# Tuning a nanobody against GlpE

The target is the thiosulfate sulfurtransferase GlpE from Gammaproteobacteria.

Target sequence: MSNWTHITADELLPNITEWNIVDIRDGNAFSQGHIPGAFHLTNDNVYDYIHKHDFTTPLVVVCYVGNSSRGAAEVLSNSGFENVYSLDGGMSFWRSAHPNIIEFQDD

Starting nanobody, numbered sequentially along the chain: QVQLVESGGGLVQAGGSLRLSCAASGIPSSSNNTAWYRQDPGKQRALVARITGGGRTNYDDSVKGRFTISRDNAKNTVHLQMNSLKPEDTAVYYCNALNLYGGLNYWGQGTQVTVSS

Folding the sequences together gives this model.
């Protein structure tokens, strides 16, 4: 049974060190800026992610602008995660709202 | 109209083999992740084996070397070859088709595997 909801950037901010965050954008977009501590989730690692993570910890799904993260949130909620959120506005809005709270990775 | 149908379960003696099949309709098996899960009474479904759309496979440690997941594109079917079966392999086995980007998460109805000593 699906139980995902929306979350705003401001609601997420105080929880970014305690909650799990997954970013479903392509590898280039992820490397060029993502929310600190986010895990790059793909079809190649999604089953492994589900197997290795605690379903009771809140899980936030991030995409480019907040649209495709809704479908991914549905997939993860139906896979057993108990508290799944889709980030409104995605990484696009996060950069605007919290430009100083962004992590980078080398390619 | 997406449907996954498991088959091949049954009763087998320890040390024996079974071949589970997951036949897909309404989606191509080659474009989605497919996994086999098992469910023990009173527990959540646990991942046993998976195969990606590109054909990469992974297995739970408890079944490595005994189980093999494979895909038959001509029949739109994913198989789980289960060898050297043990009583602890007794469970209902479910097929799952998943695509994170397509928002797809479909389950079959399950097939019972019972391994007697």
């Amino acid at each position: 049974m699906s139980n995902w909801t929306h979350i705003t950037a401001d609601e997420l901010l105080p929880n970014i060190t305690e909650w799990n965050i997954v970013d479903i954008r392509d590898g280039n977009a992820f490397s060029q800026g993502h929310i600190p501590g986010a895990f790059h989730l793909t079809n190649d690692n999604v089953y492994d992610y589900i197997h290795k993570h605690d379903f009771t910890t809140p899980l936030v799904v991030v995409c480019y602008v907040g649209n495709s993260s809704r479908g991914a949130a549905e997939v993860l909620s139906n896979s057993g995660f108990e508290n799944v959120y889709s980030l409104d506005g995605g990484m696009s809005f996060w950069r605007s709202a919290h430009p100083n709270i962004i992590e980078f990775q080398d390619d | 109209q997406v449907q996954l149908v498991e088959s091949g379960g049954g009763l087998v003696q320890a040390g024996g083999s079974l071949r589970l099949s997951c036949a897909a309709s309404g989606i191509p098996s080659s474009s989605n992740n497919t996994a086999w899960y098992r469910q023990d009474p009173g527990k959540q479904r646990a991942l046993v084996a998976r195969i990606t759309g590109g054909g990469r496979t992974n297995y739970d440690d408890s079944v490595k070397g005994r189980f093999t997941i494979s895909r038959d594109n001509a029949k739109n079917t994913v198989h789980l070859q289960m060898n050297s079966l043990k009583p602890e392999d007794t469970a209902v086995y479910y097929c799952n088709a998943l695509n994170l980007y397509g928002g797809l998460n479909y389950w079959g109805q399950g097939t019972q595997v019972t391994v007697s000593s």

All structures and binding outcomes here are computed predictions, not experimental measurements.

## Step 1

The nanobody's Asn33, in CDR1, hydrogen-bonds to the backbone of target Asn43 and touches Tyr47. Its Leu100, in CDR3, nestles against target Ile24, Leu41, Thr42 and Ala72. What does N33Y + L100F do?

Prediction: A large loss, with no reliable binding pose. Either ring may crowd a close-fitting surface.

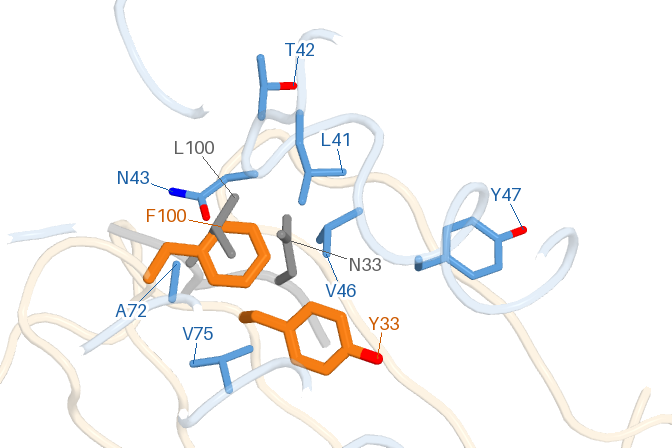
N33Y + L100F near target Asn43, Tyr47 and Ala72, with old side chains gray, new ones orange and target residues blue. Throughout, dashed lines are the polar contacts of just the one model drawn; some don't hold up in repeat predictions, and the text doesn't count them.

## Step 2

In CDR3, Leu98 rests on the target's Val46, Tyr47 and Val75, while Asn99 hydrogen-bonds to its Asn43. How does L98Y + N99Q fare?

Prediction: The variant comes out far behind and has no convincing placement. Both side chains grow, which may strain the loop's fit.

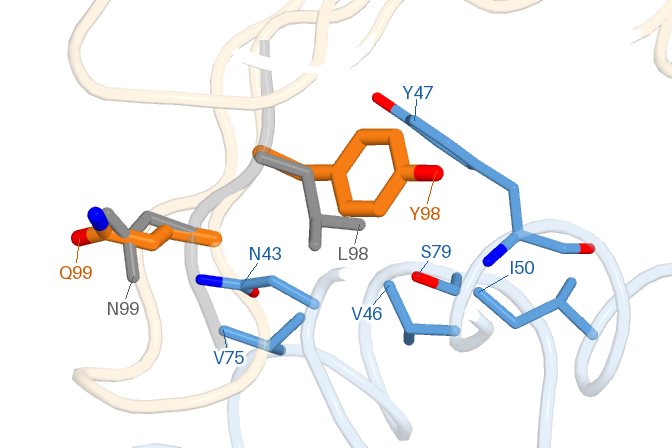
L98Y + N99Q, overlaid on the earlier pose, near target Asn43, Val46 and Tyr47.

## Step 3

Asn33 and Tyr101 touch target Asn43, Thr52 grazes target Asp44, and Asn105 hydrogen-bonds to target Ser79 and the Val75 backbone. What follows from N33S + T52Q + Y101R + N105P?

Prediction: Binding is greatly reduced, and the pose is uncertain. Proline cannot make Asn105's side-chain hydrogen bonds, but any of the mutations could be responsible.

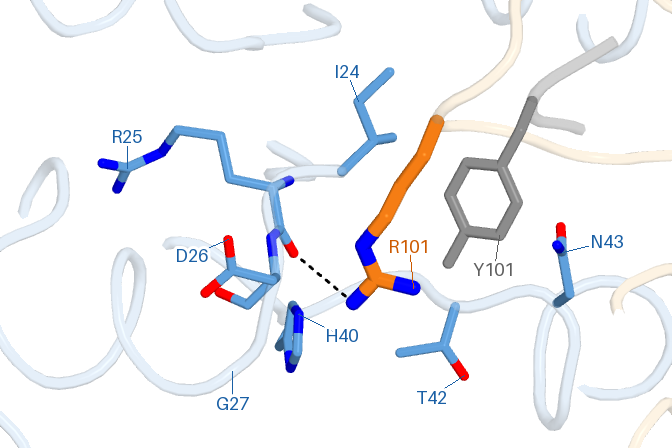
Y101R near target Ile24, Asp26 and Asn43.

## Step 4

Asn33, Ala35 and Asn96 gather around target Tyr47, with Asn96 hydrogen-bonding to it, while Leu100 sits by target Ala72. What is the effect of N33S + A35Q + N96F + L100F?

Prediction: A large loss, leaving no dependable pose. Bulkier residues at 35 and 96 may leave too little room for the target's tyrosine, though neither is tested alone.

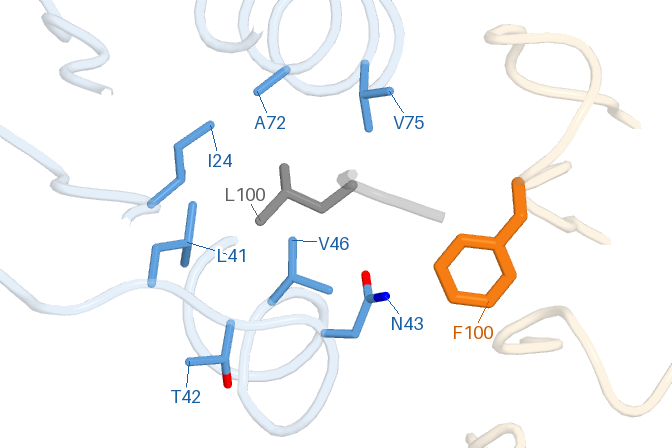
L100F, overlaid on the earlier pose, near target Leu41, Val46 and Ala72.

## Step 5

Ala35 lies against target Tyr47, and Tyr101 against target Asn43. How does the interface respond to A35E + Y101H?

Prediction: The variant binds far more weakly, in a shifted pose. His101 reaches target Ile24, but Glu35 finds no lasting partner. Asn33's packing and Asn96's backbone hydrogen bond with target Tyr47 disappear, as does Arg50's salt bridge to target Asp48. A charged group beside the tyrosine ring plausibly forces the shift.

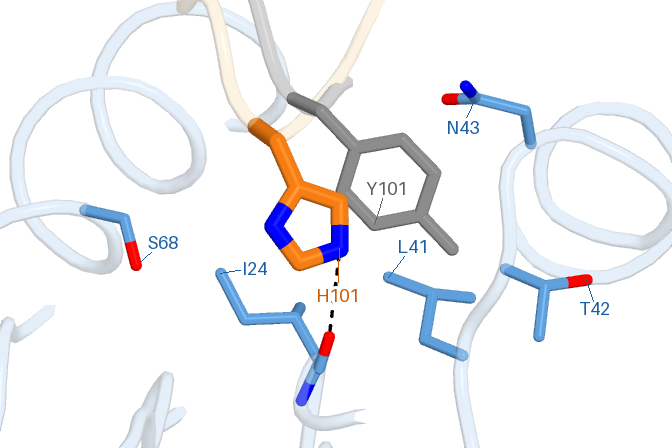
Y101H near target Ile24, Thr42 and Asn43.

## Step 6

Tyr101 leans on target Asn43, and Asn105 hydrogen-bonds to the target helix at Val75 and Ser79. Where does Y101D + N105M leave the design?

Prediction: Binding is essentially unchanged, and the starting design stays. Asp101 hydrogen-bonds to target Asn43, while Met105 lies along target Val75, Asn78 and Ser79. Packing seems able to replace hydrogen bonding at 105, although the mutations could offset each other.

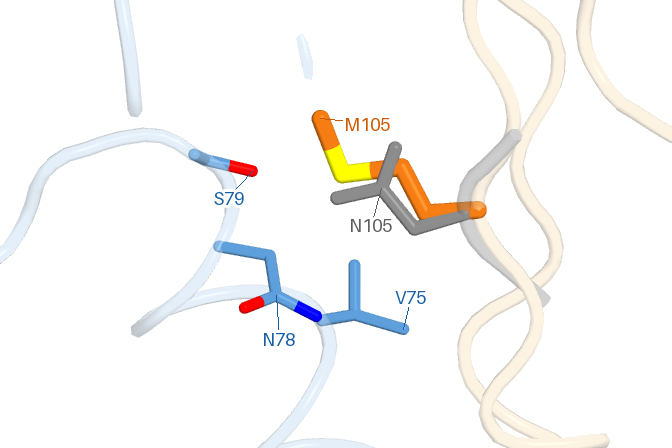
N105M beside target Val75, Asn78 and Ser79.

## Step 7

Thr52 skims target Asp44, Asn96 and Leu98 hold target Tyr47, and Asn99 hydrogen-bonds to target Asn43. What comes of T52Q + N96D + L98I + N99K?

Prediction: The variant falls far behind, without a credible pose. New charges at 96 and 99 may be costly to bury where neutral amides made hydrogen bonds.

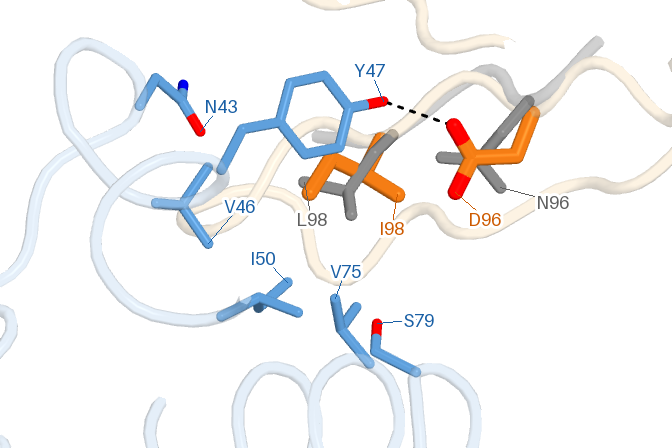
N96D + L98I near target Val46, Tyr47 and Ile50.

## Step 8

Leu98 covers target Val46, Tyr47 and Val75, Asn99 and Tyr101 meet target Asn43, and Gly103 brushes target Gly71 and Val75. How does L98P + N99Q + Y101I + G103T compare?

Prediction: Binding drops sharply, and no clear pose emerges. Proline restricts the backbone and offers less nonpolar surface than leucine, one possible cause among several.

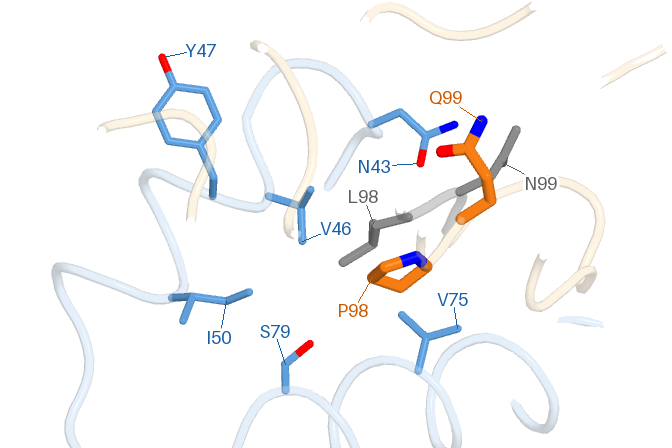
L98P + N99Q near target Asn43, Tyr47 and Val75.

## Step 9

Thr34 grazes target Tyr47, and Arg50 forms a salt bridge with target Asp48. Leu100 sits by target Leu41 and Ala72, and Asn105 bonds to target Val75 and Ser79. What does T34L + R50Y + L100Y + N105F bring?

Prediction: A loss. Tyr100 adds hydrogen bonds to target Leu41 and Ala72, so a ring can fit here, and Phe105 covers target Val75, Asn78 and Ser79. However, Tyr50 offers Asp48 only a neutral hydrogen bond, and Asn96 loses its backbone bond to target Tyr47. These costs may outweigh the additions.

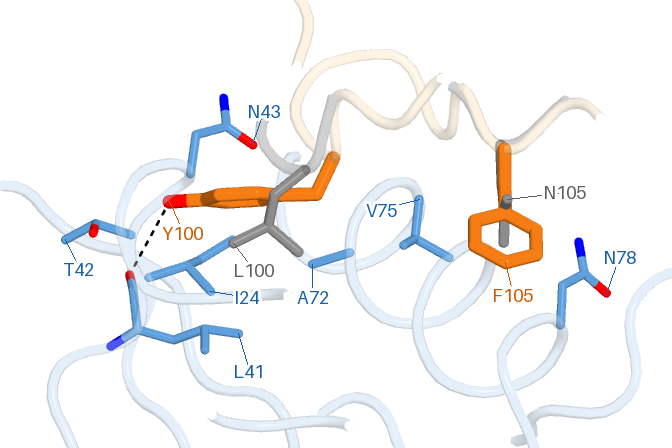
L100Y + N105F near target Leu41, Ala72, Val75 and Asn78.

## Step 10

Thr34, in CDR1, makes only glancing contact with target Tyr47. Does T34I matter?

Prediction: Binding is about the same, and the mutation is not kept. Isoleucine is just as peripheral, probably because this side chain faces the nanobody's core.

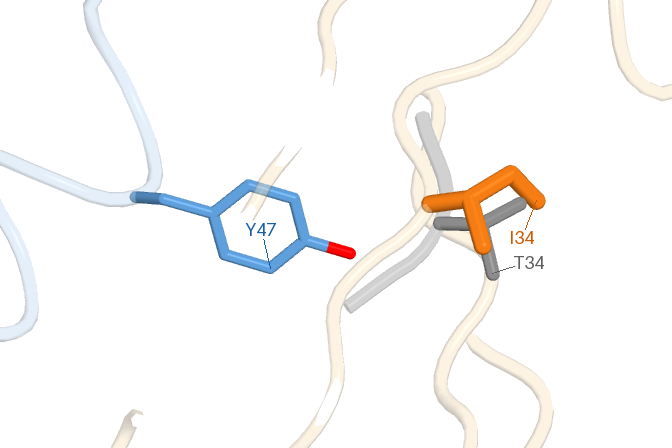
T34I near target Tyr47.

## Step 11

Leu100 fills a hollow formed by target Ile24, Leu41, Thr42 and Ala72, and its backbone hydrogen-bonds to target Asn43. What happens with L100A alone?

Prediction: A large loss, with no trustworthy pose. Alanine keeps the backbone groups but sheds most of the side chain, suggesting that filling this hollow anchors the loop.

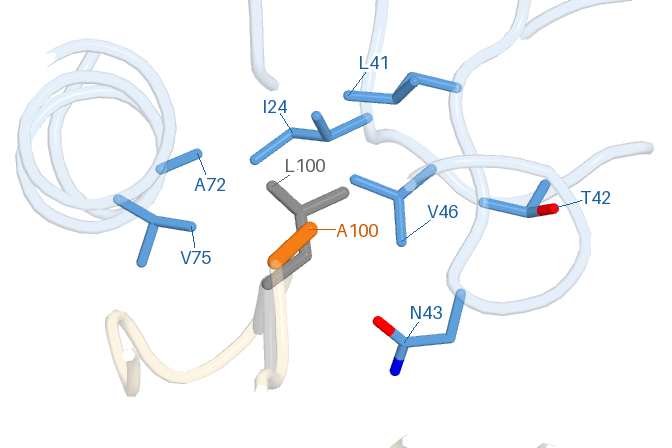
L100A near target Ile24, Leu41 and Ala72.

## Step 12

Asn105, toward the end of CDR3, hydrogen-bonds to target Ser79 and the backbone of Val75. What does N105F do by itself?

Prediction: Binding is improved, making this the best design so far. Phe105 spreads over target Val75, Asn78 and Ser79. Elsewhere, Arg56 gains a hydrogen bond to the target's Asp44 backbone, and framework Leu47 leaves target Tyr47. Burying helix surface probably pays more than exposed hydrogen bonds do. Methionine touched the same residues in step 6 without a predicted gain, so the rigid ring may matter, though that variant also carried Y101D.

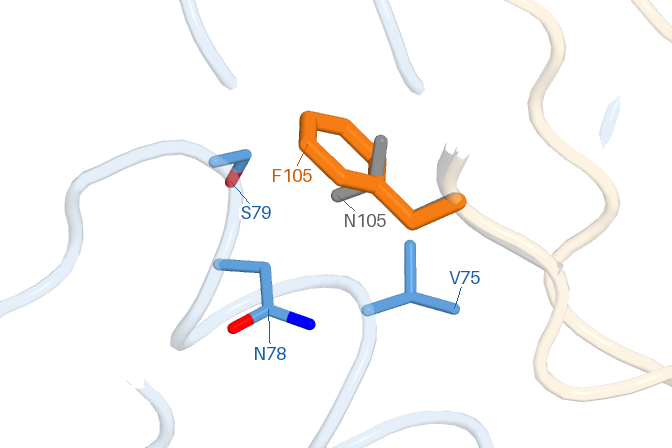
N105F against target Val75, Asn78 and Ser79.

## Step 13

Arg56, in CDR2, bonds to the target's Asp44 backbone and pairs with its Asp48, while Gly103 just reaches target Gly71 and Val75. How does R56I + G103V change things?

Prediction: The variant binds more tightly, and both mutations join N105F. Ile56 has no stable target contact, but Val103 presses on target Gly71 and Glu74. Leu100 moves from target Ile24 toward Val75, and Asn33 gains a backbone hydrogen bond to target Tyr47. Added helix coverage is the likely benefit, though the mutations are not separated.

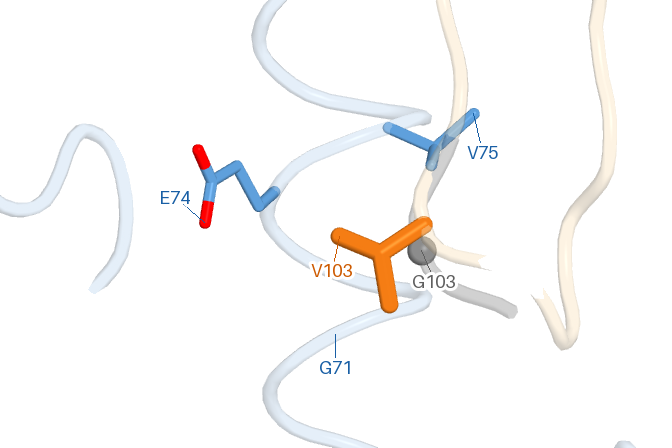
G103V beside target Gly71, Glu74 and Val75.

## Step 14

Ala97 is at the fringe of target Tyr47, and Leu98 sits among target Val46, Tyr47 and Val75. What is the result of A97V + L98E?

Prediction: Binding is much reduced, with no settled pose. Glutamate probably pays heavily for giving up water in this nonpolar patch, and Val97 may contribute.

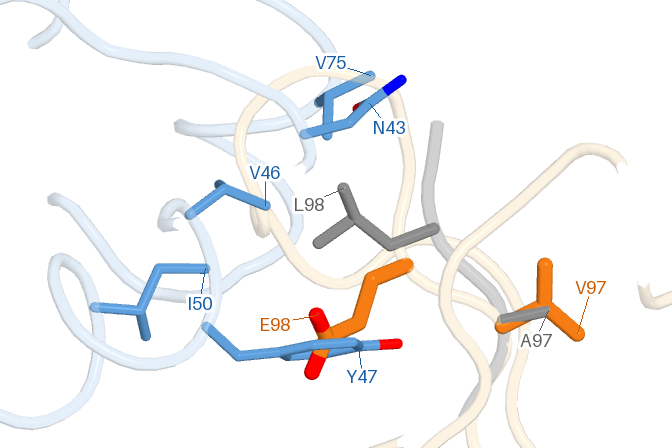
A97V + L98E, overlaid on the earlier pose, near target Val46, Tyr47 and Val75.

## Step 15

Ala35 and Leu98 touch target Tyr47, Asn99 bonds to target Asn43, and Leu100 now contacts target Leu41, Thr42, Val46, Ala72, Val75 and Leu76. How does A35S + L98I + N99K + L100S perform?

Prediction: It lands far behind the best design so far, and its placement is unreliable. Small, polar Ser100 likely leaves the hollow unfilled, echoing L100A.

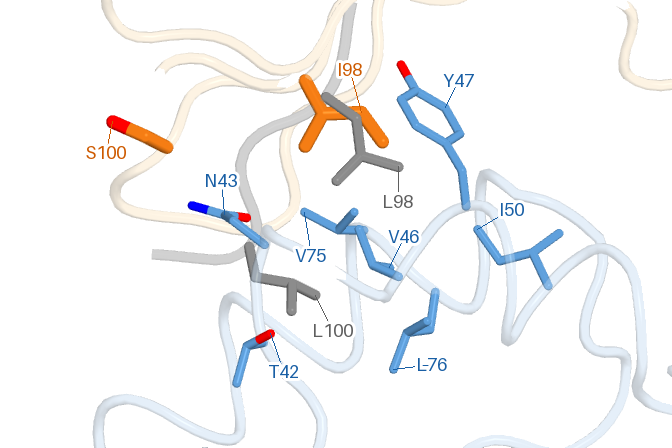
L98I + L100S, overlaid on the earlier pose, near target Val46, Val75 and Leu76.

## Step 16

Asn58 lightly touches target Asp48, and Leu104 target Val75. Leu98 rests on target Val46, Tyr47 and Val75, and Tyr101 on target Asn43. Which way does N58K + L98I + Y101F + L104D move the design?

Prediction: The variant binds more weakly. Lys58 gains a salt bridge to target Asp48, Ile98 keeps leucine's partners, and Phe101 adds target Ile24. Yet Leu100 loses target Ala72 and Phe105 loses target Val75. Asp104, still marginal, may unsettle the loop, but the contacts do not identify a cause.

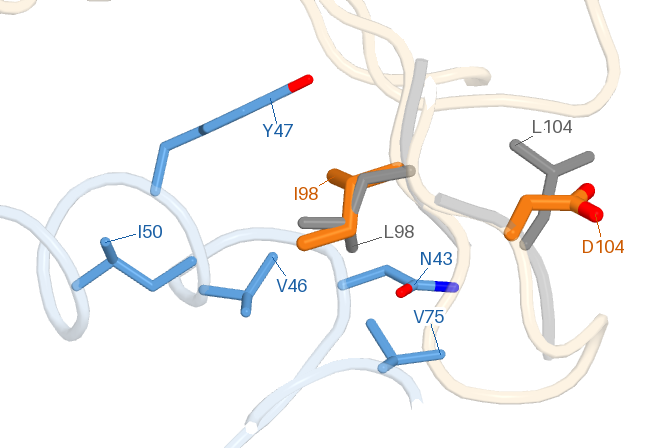
L98I + L104D near target Val46, Tyr47 and Val75.

## Step 17

Asn33 bonds to target Asn43 and Tyr47, Asn58 skirts target Asp48, Leu100 occupies the hollow, and Phe105 covers target Val75, Asn78 and Ser79. What follows N33R + N58A + L100W + F105L?

Prediction: A large loss, with no well-defined pose. Arg33 or Trp100 may be too bulky, and the ring that helped at 105 is gone.

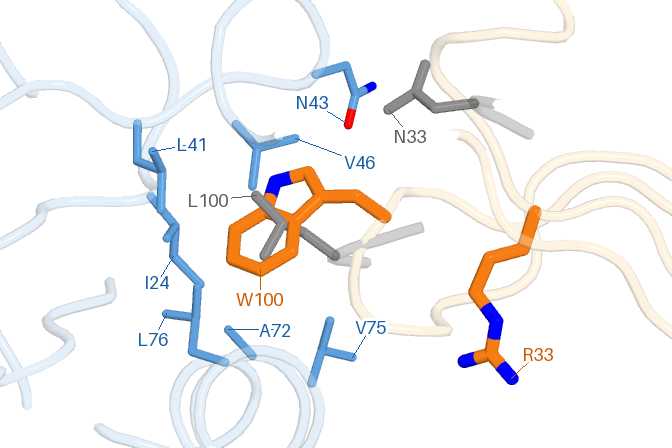
N33R + L100W near target Leu41, Asn43 and Ala72.

## Step 18

Gly54 and Thr57, in CDR2, have no persistent target contacts. Leu100 fills the hollow, and Leu104 grazes target Val75. What does G54S + T57I + L100I + L104V yield?

Prediction: A gain, and all these mutations are kept. Ser54 hydrogen-bonds to target Asp44, and Ile100 holds target Leu41, Thr42, Val46 and Ala72 while releasing Val75 and Leu76. Ile57 and Val104 make little or no contact. Ile56 now meets target Asp44 and framework Tyr37 bonds to target His51, although some contacts with target Tyr47 lapse. The added polar bonds may explain the gain, but no mutation can be credited alone.

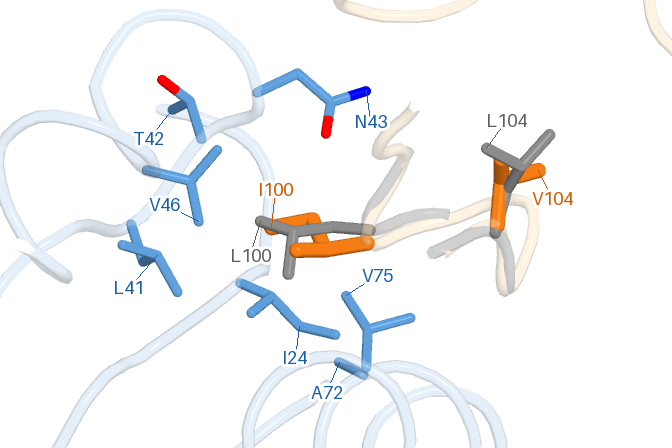
L100I + L104V near target Leu41, Val46, Ala72 and Val75.

## The resulting design

The best design overall carries G54S + R56I + T57I + L100I + G103V + L104V + N105F. It is predicted to bind far more tightly than the starting nanobody, and its modelled interface is confident.

Final sequence: QVQLVESGGGLVQAGGSLRLSCAASGIPSSSNNTAWYRQDPGKQRALVARITGSGIINYDDSVKGRFTISRDNAKNTVHLQMNSLKPEDTAVYYCNALNIYGVVFYWGQGTQVTVSS

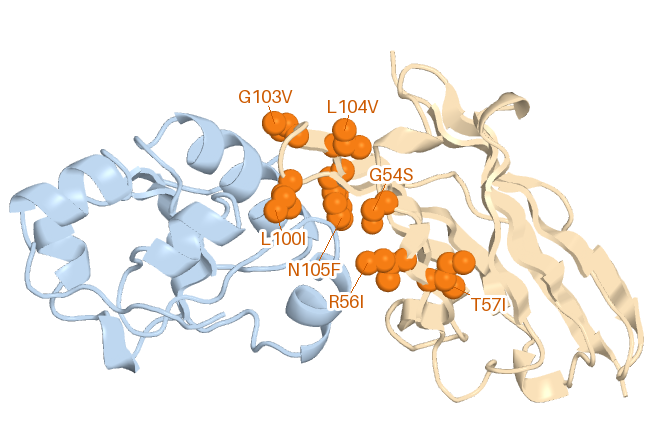
The final complex, with the target pale blue, the nanobody pale orange and the changed side chains as orange spheres.

## What GlpE wants from a binder

The predictions favor a medium-sized nonpolar side chain, leucine or isoleucine, at binder position 100, filling the hollow by target Leu41, Val46 and Ala72. They also favor leucine at 98, against target Val46, Tyr47 and Val75. The target helix from Gly71 to Ser79 suits nonpolar cover, with phenylalanine at 105 and probably valine at 103.

Around target Asn43 and Tyr47, the favored designs keep compact, neutral residues: Asn33, Ala35, Asn96 and Asn99. Every variant altering these shows a large predicted loss, though always alongside other mutations. The target's Asp44 and Asp48 are served by the binder's Arg50, with Thr52 and Ser54 adding hydrogen bonds to Asp44.

The predictions argue against shrinking position 100, putting charge or proline at 98, and crowding or charging the surroundings of target Tyr47. Extra contacts at the rim appear worthwhile only while this central fit holds.